# Fitting a helical minibinder to a bacterial YdhG-like protein

How does a binder complement a surface where aromatic rings lie beside charged side chains? Rings invite close nonpolar contact, while polar groups that lose their water need new partners. This is the problem that a bacterial YdhG-like domain-containing protein poses for a 94-residue minibinder. All structures and binding outcomes here are computed predictions, and none comes from an experiment.

Target sequence: MKPATVDDYIAQSPEEVRPILEKIRATIRRAAPKATERISYRMPAFFQDGVLVYIGAFKNHIGLYPPVCGDEALEAEVAPYEGEKGNLRFPLDRPIPYGLIGRIVKSHVRENAARAAAKASTARSRRSGTRSRG

Starting binder: LQEMLLDMLNDYVKLVKKDEDITDKDRKETVKKTKKLIKEAEKAGDKKALKKTGKKLSALIKKVNKKYPGFDARRLSAALDILLDIIDDGLFNQ

The predicted pose of the binder on its target:
Amino acid sequence: MKPATVDDYIAQSPEEVRPILEKIRATIRRAAPKATERISYRMPAFFQDGVLVYIGAFKNHIGLYPPVCGDEALEAEVAPYEGEKGNLRFPLDRPIPYGLIGRIVKSHVRENAARAAAKASTARSRRSGTRSRG
Amino acid sequence: LQEMLLDMLNDYVKLVKKDEDITDKDRKETVKKTKKLIKEAEKAGDKKALKKTGKKLSALIKKVNKKYPGFDARRLSAALDILLDIIDDGLFNQ
């Protein structure tokens, strides 16, 4: 059955994964208290100034998307968790690095906010140019 | 899976058409390439064919993003990574 909410997704997951998913959800909410959550592409998705993260429970790992960009120190820290495509995989048979996940989310929050601010600045420049011409 | 990929392809067409910074030439070319991928996805008969088309979309998004760093296709890139992982690994262990 396709989950309608993040609560549904977690309830439909294997019992042993549910506490892990709840803690990841709490970690994301703490790192991004203004983010909204919903189901997108059958996965929990979190949005703040655009897409923040998707998470998914796979057979043997938790997947986290998108990968880290623009922060060399953090990129190095997540490198052990990168799959072939650069997607992040946190194995279920080892401790989940909740602290790292929180830092990843905060990095995406900053990136999204900077992108939104740059887009707003470009729009103001375009409006100023339009008014000057007319 | 096929439906997910088709949704992503159609969403990408909409994003490319909406963006103001992409030149008319590059927009037209990108939409044309994406529409070819839509037809490919519609004819895909198995997961391997869907994966190939998804990888082509991923490459197209990366190419456009390299030329236009301000073009925000990150939601679609993330969604496409999810699709490719579902094809390889599945979502749940039942």

Each trial edits the binder and is compared with the running best, initially the starting design.

## Helix 4 and its flanking loops

What does Ile82→Met do in helix 4? The modelled interaction gets much stronger, and the edit is carried forward. Both side chains lie against target Met43, Tyr54 and Tyr65, but binder Arg75 gains a backbone hydrogen bond to target Tyr54, and binder Ala78 now reaches target Tyr65. Flexible, unbranched methionine may let the helix settle more closely.

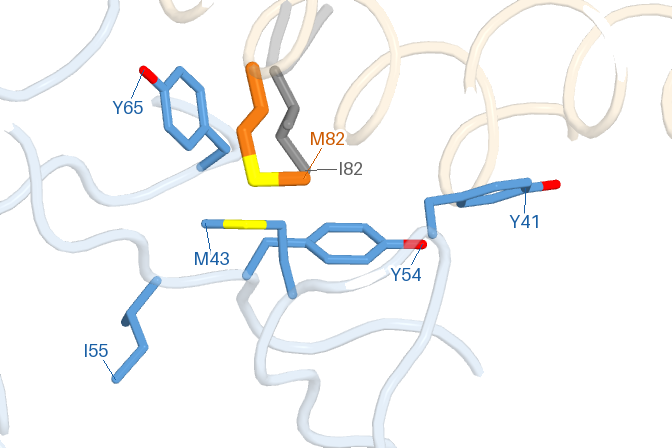
Ile82→Met, with the old side chain gray, the new one orange, and target residues including Met43, Tyr54 and Tyr65 blue. Each close-up shows one of several predicted models, with close polar atoms joined by dashes; the text counts only contacts that most of the models share.

How does Arg75→Phe fare, earlier in that helix? It is predicted to be neutral, so arginine stays. Phenylalanine keeps contact with target Tyr41 and Val51 and the backbone hydrogen bond to Tyr54, but loses the hydrogen bond to target Tyr41 and contact with Phe47. Those interactions appear dispensable.

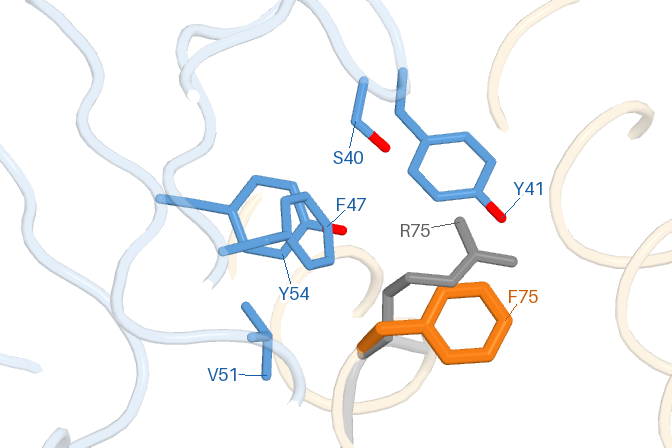
Arg75→Phe beside target Tyr41, Phe47, Val51 and Tyr54.

What follows from Pro69→Trp, in the loop before helix 4? Predicted binding is essentially unchanged, and the running best stands. Proline only grazes target Arg115, and tryptophan finds no lasting partner, although binder Glu3 gains contact with target Arg42.

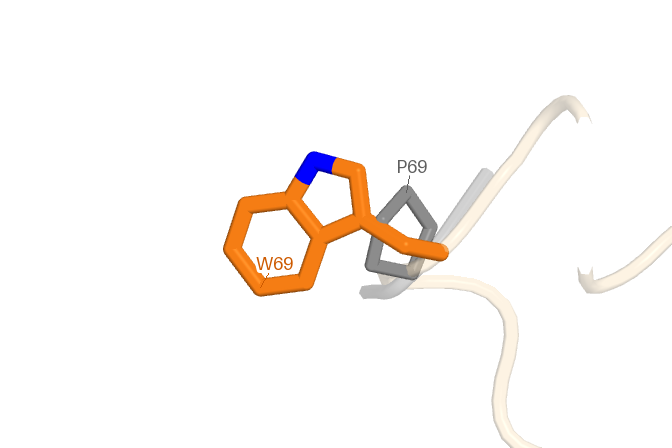
Pro69→Trp, with no target residue near enough to draw.

What happens with Phe92→Ala, in the binder's tail? The design is predicted to bind more tightly and becomes the running best. Alanine gives up target Val17 and Lys59 but still meets target Pro14, Ala57 and Phe58, keeping the backbone-to-backbone hydrogen bond with Ala57. A smaller side chain may seat the tail more easily, though the contacts alone do not explain the gain.

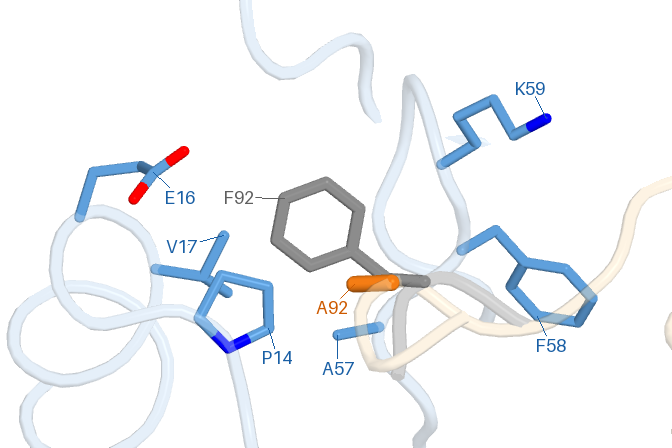
Phe92→Ala near target Pro14, Val17, Ala57, Phe58 and Lys59.

## Along the face of helix 4

How does the complex respond to Arg74→Tyr? The edit is predicted to destabilize it and is dropped. Arginine hydrogen-bonds to target Asn112, despite lying near the like charge of target Arg115. Tyrosine touches target Val51, Pro66 and Arg115 but loses that bond, while binder Arg75 lets go of target Tyr41. The new contacts apparently cannot repay the losses.

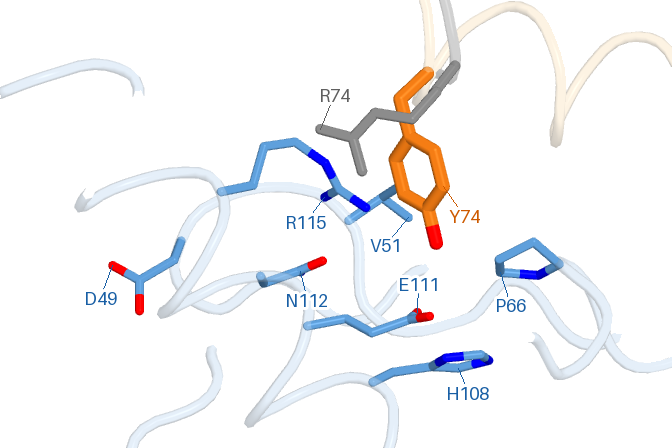
Arg74→Tyr among target Val51, Pro66, Asn112 and Arg115.

What is the effect of Ala79→Phe? By the model, this variant is far less likely to bind. Alanine nestles against target Tyr41 and Tyr54, whereas with phenylalanine the binder cannot be placed reliably. There is probably too little room for a ring.

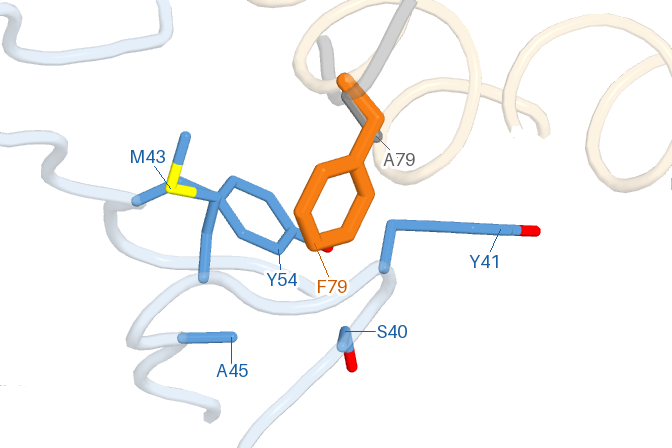
Ala79→Phe with target Tyr41, Met43 and Tyr54.

And what of Ala79→Tyr? The modelled interaction gets much weaker, so alanine remains. Tyrosine touches target Tyr41 but loses Tyr54. In helix 1, binder Glu3, Met4 and Asp11 lose contacts with target Lys2, Arg42 and Tyr41, respectively, suggesting that bulk here also disturbs that helix's fit.

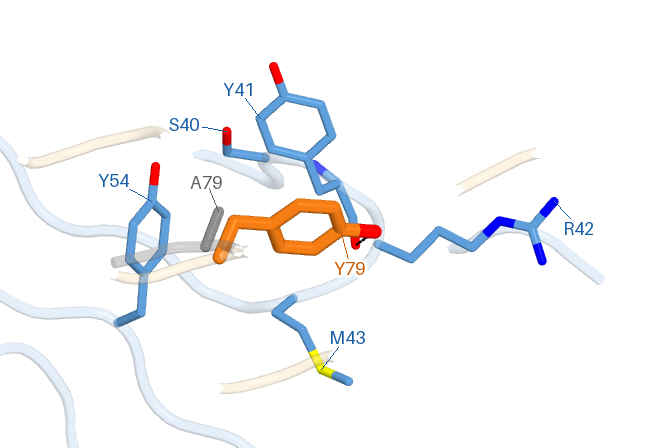
Ala79→Tyr with target Tyr41, Arg42 and Tyr54.

Where does Asp85→Lys leave the design? It is predicted to bind far more weakly and is set aside. Aspartate rests against target Phe58 and Tyr65 and hydrogen-bonds to Tyr65 and Asn87; lysine yields no dependable bound arrangement. A longer, positive side chain that cannot accept hydrogen bonds probably suits this spot poorly, with target Lys85 and Arg89 nearby.

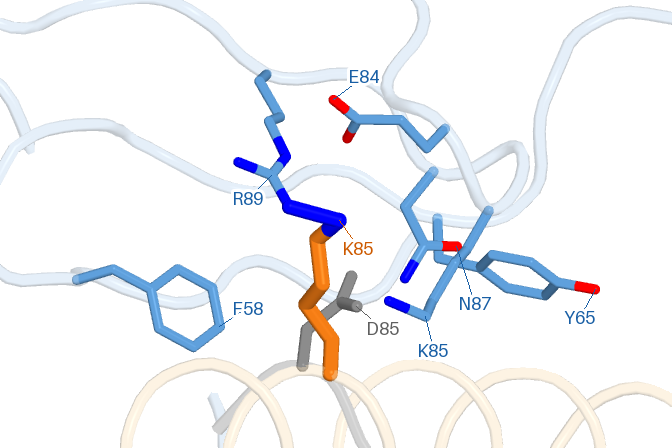
Binder Asp85→Lys near target Tyr65, Lys85, Asn87 and Arg89.

What does Arg75→Ser change? Modelled binding stays about level, and the edit is not kept. Arginine's hydrogen bonds to target Ser40 and Tyr41 disappear, while serine touches target Val51 and hydrogen-bonds to Tyr54. Arginine, phenylalanine and serine all allow some hydrogen bond to target Tyr54, which may explain the tolerance.

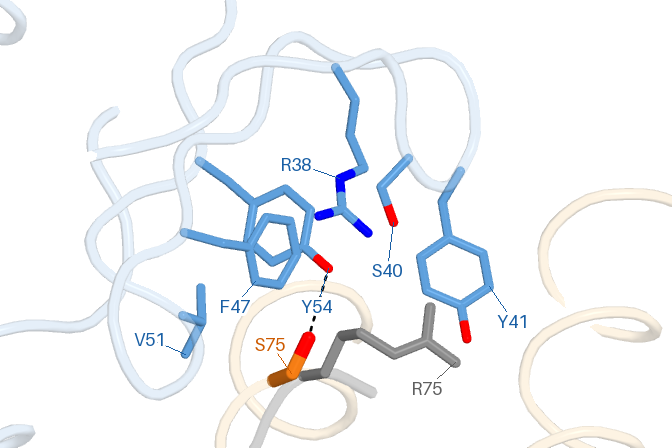
Arg75→Ser beside target Ser40, Tyr41, Val51 and Tyr54.

How does Asp85→Glu compare with the running best? It is predicted to be deleterious, so aspartate stays. Glutamate retains aspartate's partners, adding a hydrogen bond to target His61 and a salt bridge to target Arg89. However, binder Arg75 loses target Tyr41, and binder Asp88 loses its salt bridge to target Lys85. The extra methylene may buy local contacts at the expense of the wider fit.

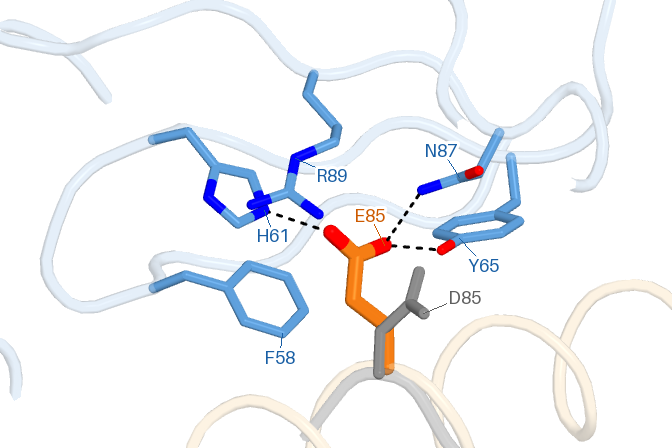
Asp85→Glu among target His61, Tyr65, Asn87 and Arg89.

What comes of Leu76→Val? The edit is predicted to stabilize the complex and joins the running best. Leucine leans on target Tyr41, which valine only brushes. Salt bridges appear from binder Glu20, Asp72 and Arg74 to target Arg126, Arg115 and Glu111, respectively. The shorter side chain may permit an adjustment that brings these charges together.

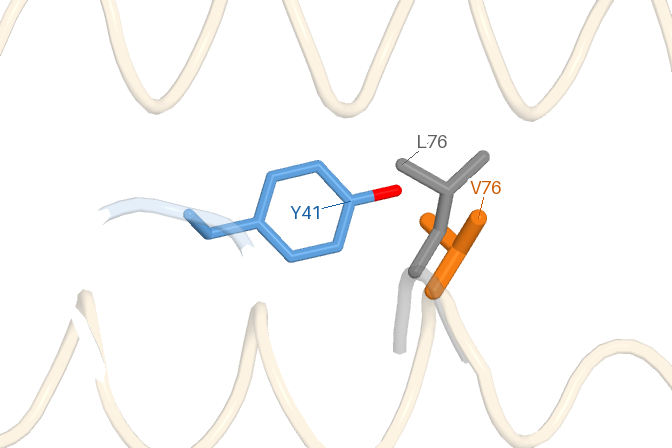
Leu76→Val next to target Tyr41.

## The binder's tail and helix 1

What does Asn93→His do in the tail? Its predicted effect is neutral, leaving the running best unchanged. Asparagine only skims target Gln12, Ser13 and Pro14, and histidine makes no persistent contact, so neither seems to contribute much.

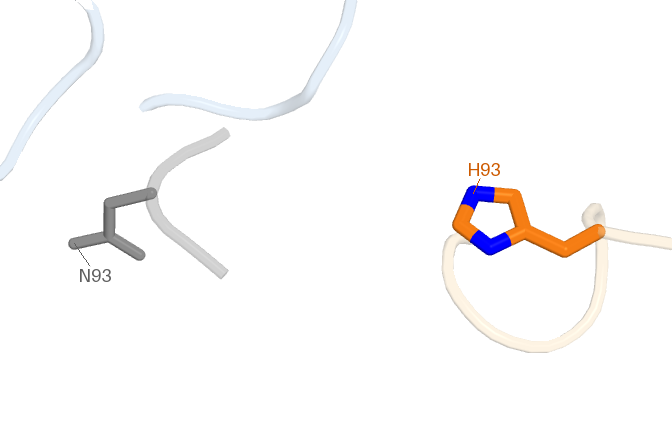
Asn93→His, with the old binder overlaid on the new pose and no target residue close enough to draw.

How does Asp11→Leu play out in helix 1? The binder is predicted to bind much more weakly, and the edit is discarded. Aspartate both touches and hydrogen-bonds to target Tyr41, whereas leucine hardly reaches it. Binder Met4 also loses target Arg42 and Met43, and binder Met82 loses target Ile55. The hydrogen bond, which leucine's side chain cannot make, plausibly holds helix 1 in place.

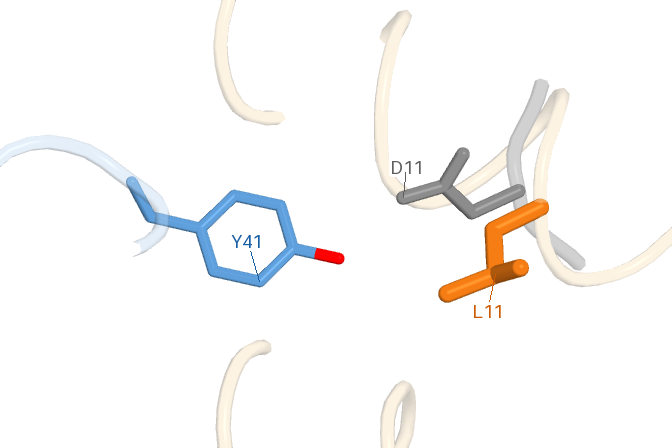
Asp11→Leu next to target Tyr41.

## Helix 4 opposite the target's tyrosines

What results from Ala79→Pro? The modelled interaction gets weaker, and alanine is retained. Both residues contact target Tyr41 and Tyr54, but binder Asp72 loses its salt bridge to target Arg115, and binder Arg75 loses target Phe47. Proline lacks the backbone hydrogen used in helical bonding and may distort the helix.

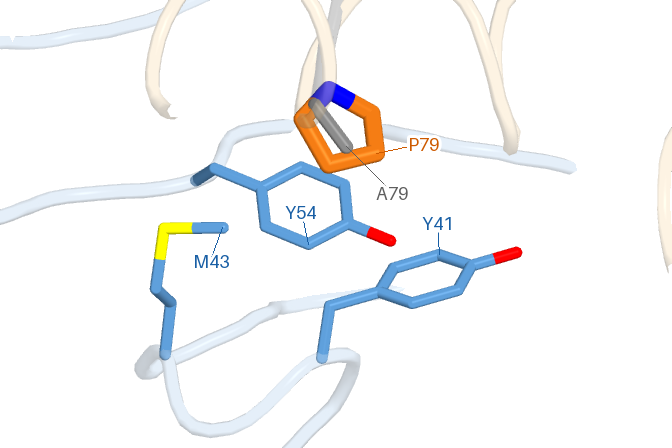
Ala79→Pro with target Tyr41, Met43 and Tyr54.

How does Asp85→Gly affect the complex? It is predicted to be strongly destabilizing and is not adopted. In the running best, aspartate now forms salt bridges with target Lys85 and Arg89 alongside its ring contacts and hydrogen bonds. Glycine keeps only a faint touch on target Asn87, and the binder shifts position. Together with lysine and glutamate, this suggests that both charge and length matter.

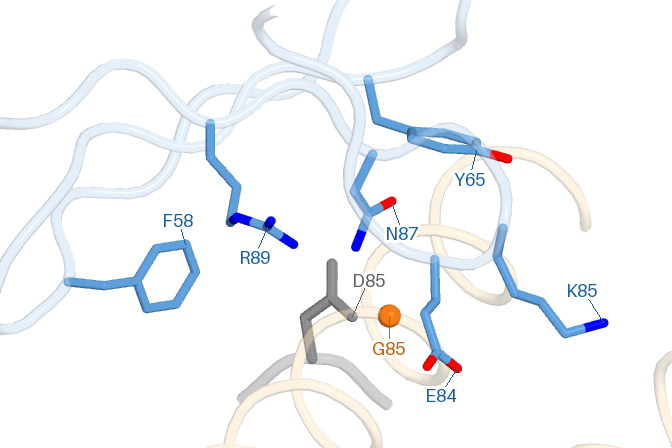
Binder Asp85→Gly near target Tyr65, Lys85, Asn87 and Arg89.

What does Ala78→Trp bring? By the model, the design is much less likely to bind, so alanine stays. Tryptophan keeps target Tyr54 and Pro66 but trades Tyr65 for Val51. Salt bridges from binder Glu3, Arg74 and Asp85 to target Lys2, Glu111 and Lys85, respectively, are lost. The large indole probably wedges the surfaces out of alignment.

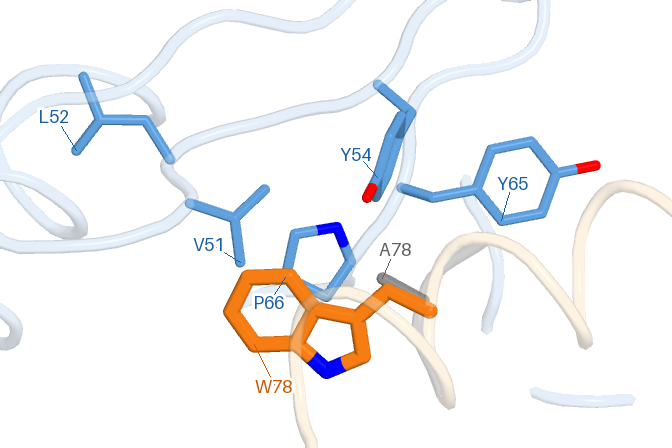
Ala78→Trp among target Val51, Tyr54, Tyr65 and Pro66.

## The whole interface

The best design overall carries Ile82→Met + Phe92→Ala + Leu76→Val and is predicted to bind far more tightly than the start, with a confidently modelled interface.

Final binder: LQEMLLDMLNDYVKLVKKDEDITDKDRKETVKKTKKLIKEAEKAGDKKALKKTGKKLSALIKKVNKKYPGFDARRVSAALDMLLDIIDDGLANQ

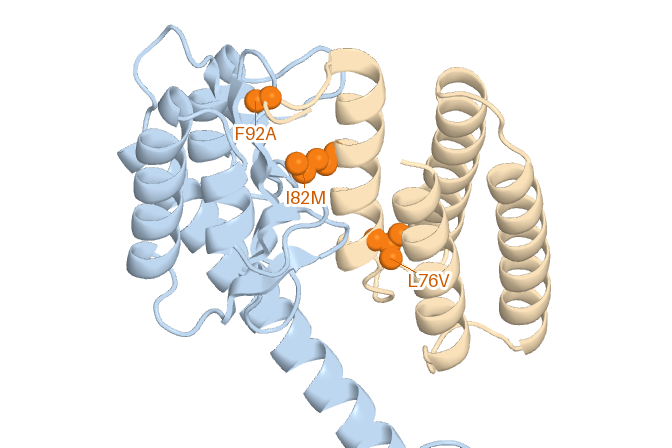
The final complex, with the target pale blue, the binder pale orange and side chains that differ from the start as orange spheres.

The predictions favor a binder whose helix 4 fits closely against the target's aromatic surface. That means alanine at binder positions 78 and 79, flexible Met82 against target Met43, Phe58 and Tyr65, and short, acidic Asp85 facing target Tyr65, Lys85, Asn87 and Arg89. Around this core, they favor polar links from binder Asp11 to target Tyr41 and from binder Arg74 to target Glu111 and Asn112, plus the binder's smaller Val76 and Ala92.

Binder positions 69, 75 and 93 tolerate the replacements tried without predicted gain. The changes to avoid, by the model, are large rings at 78 or 79, proline at 79, tyrosine at 74, leucine at 11, and reversing, removing or lengthening the acidic side chain at 85.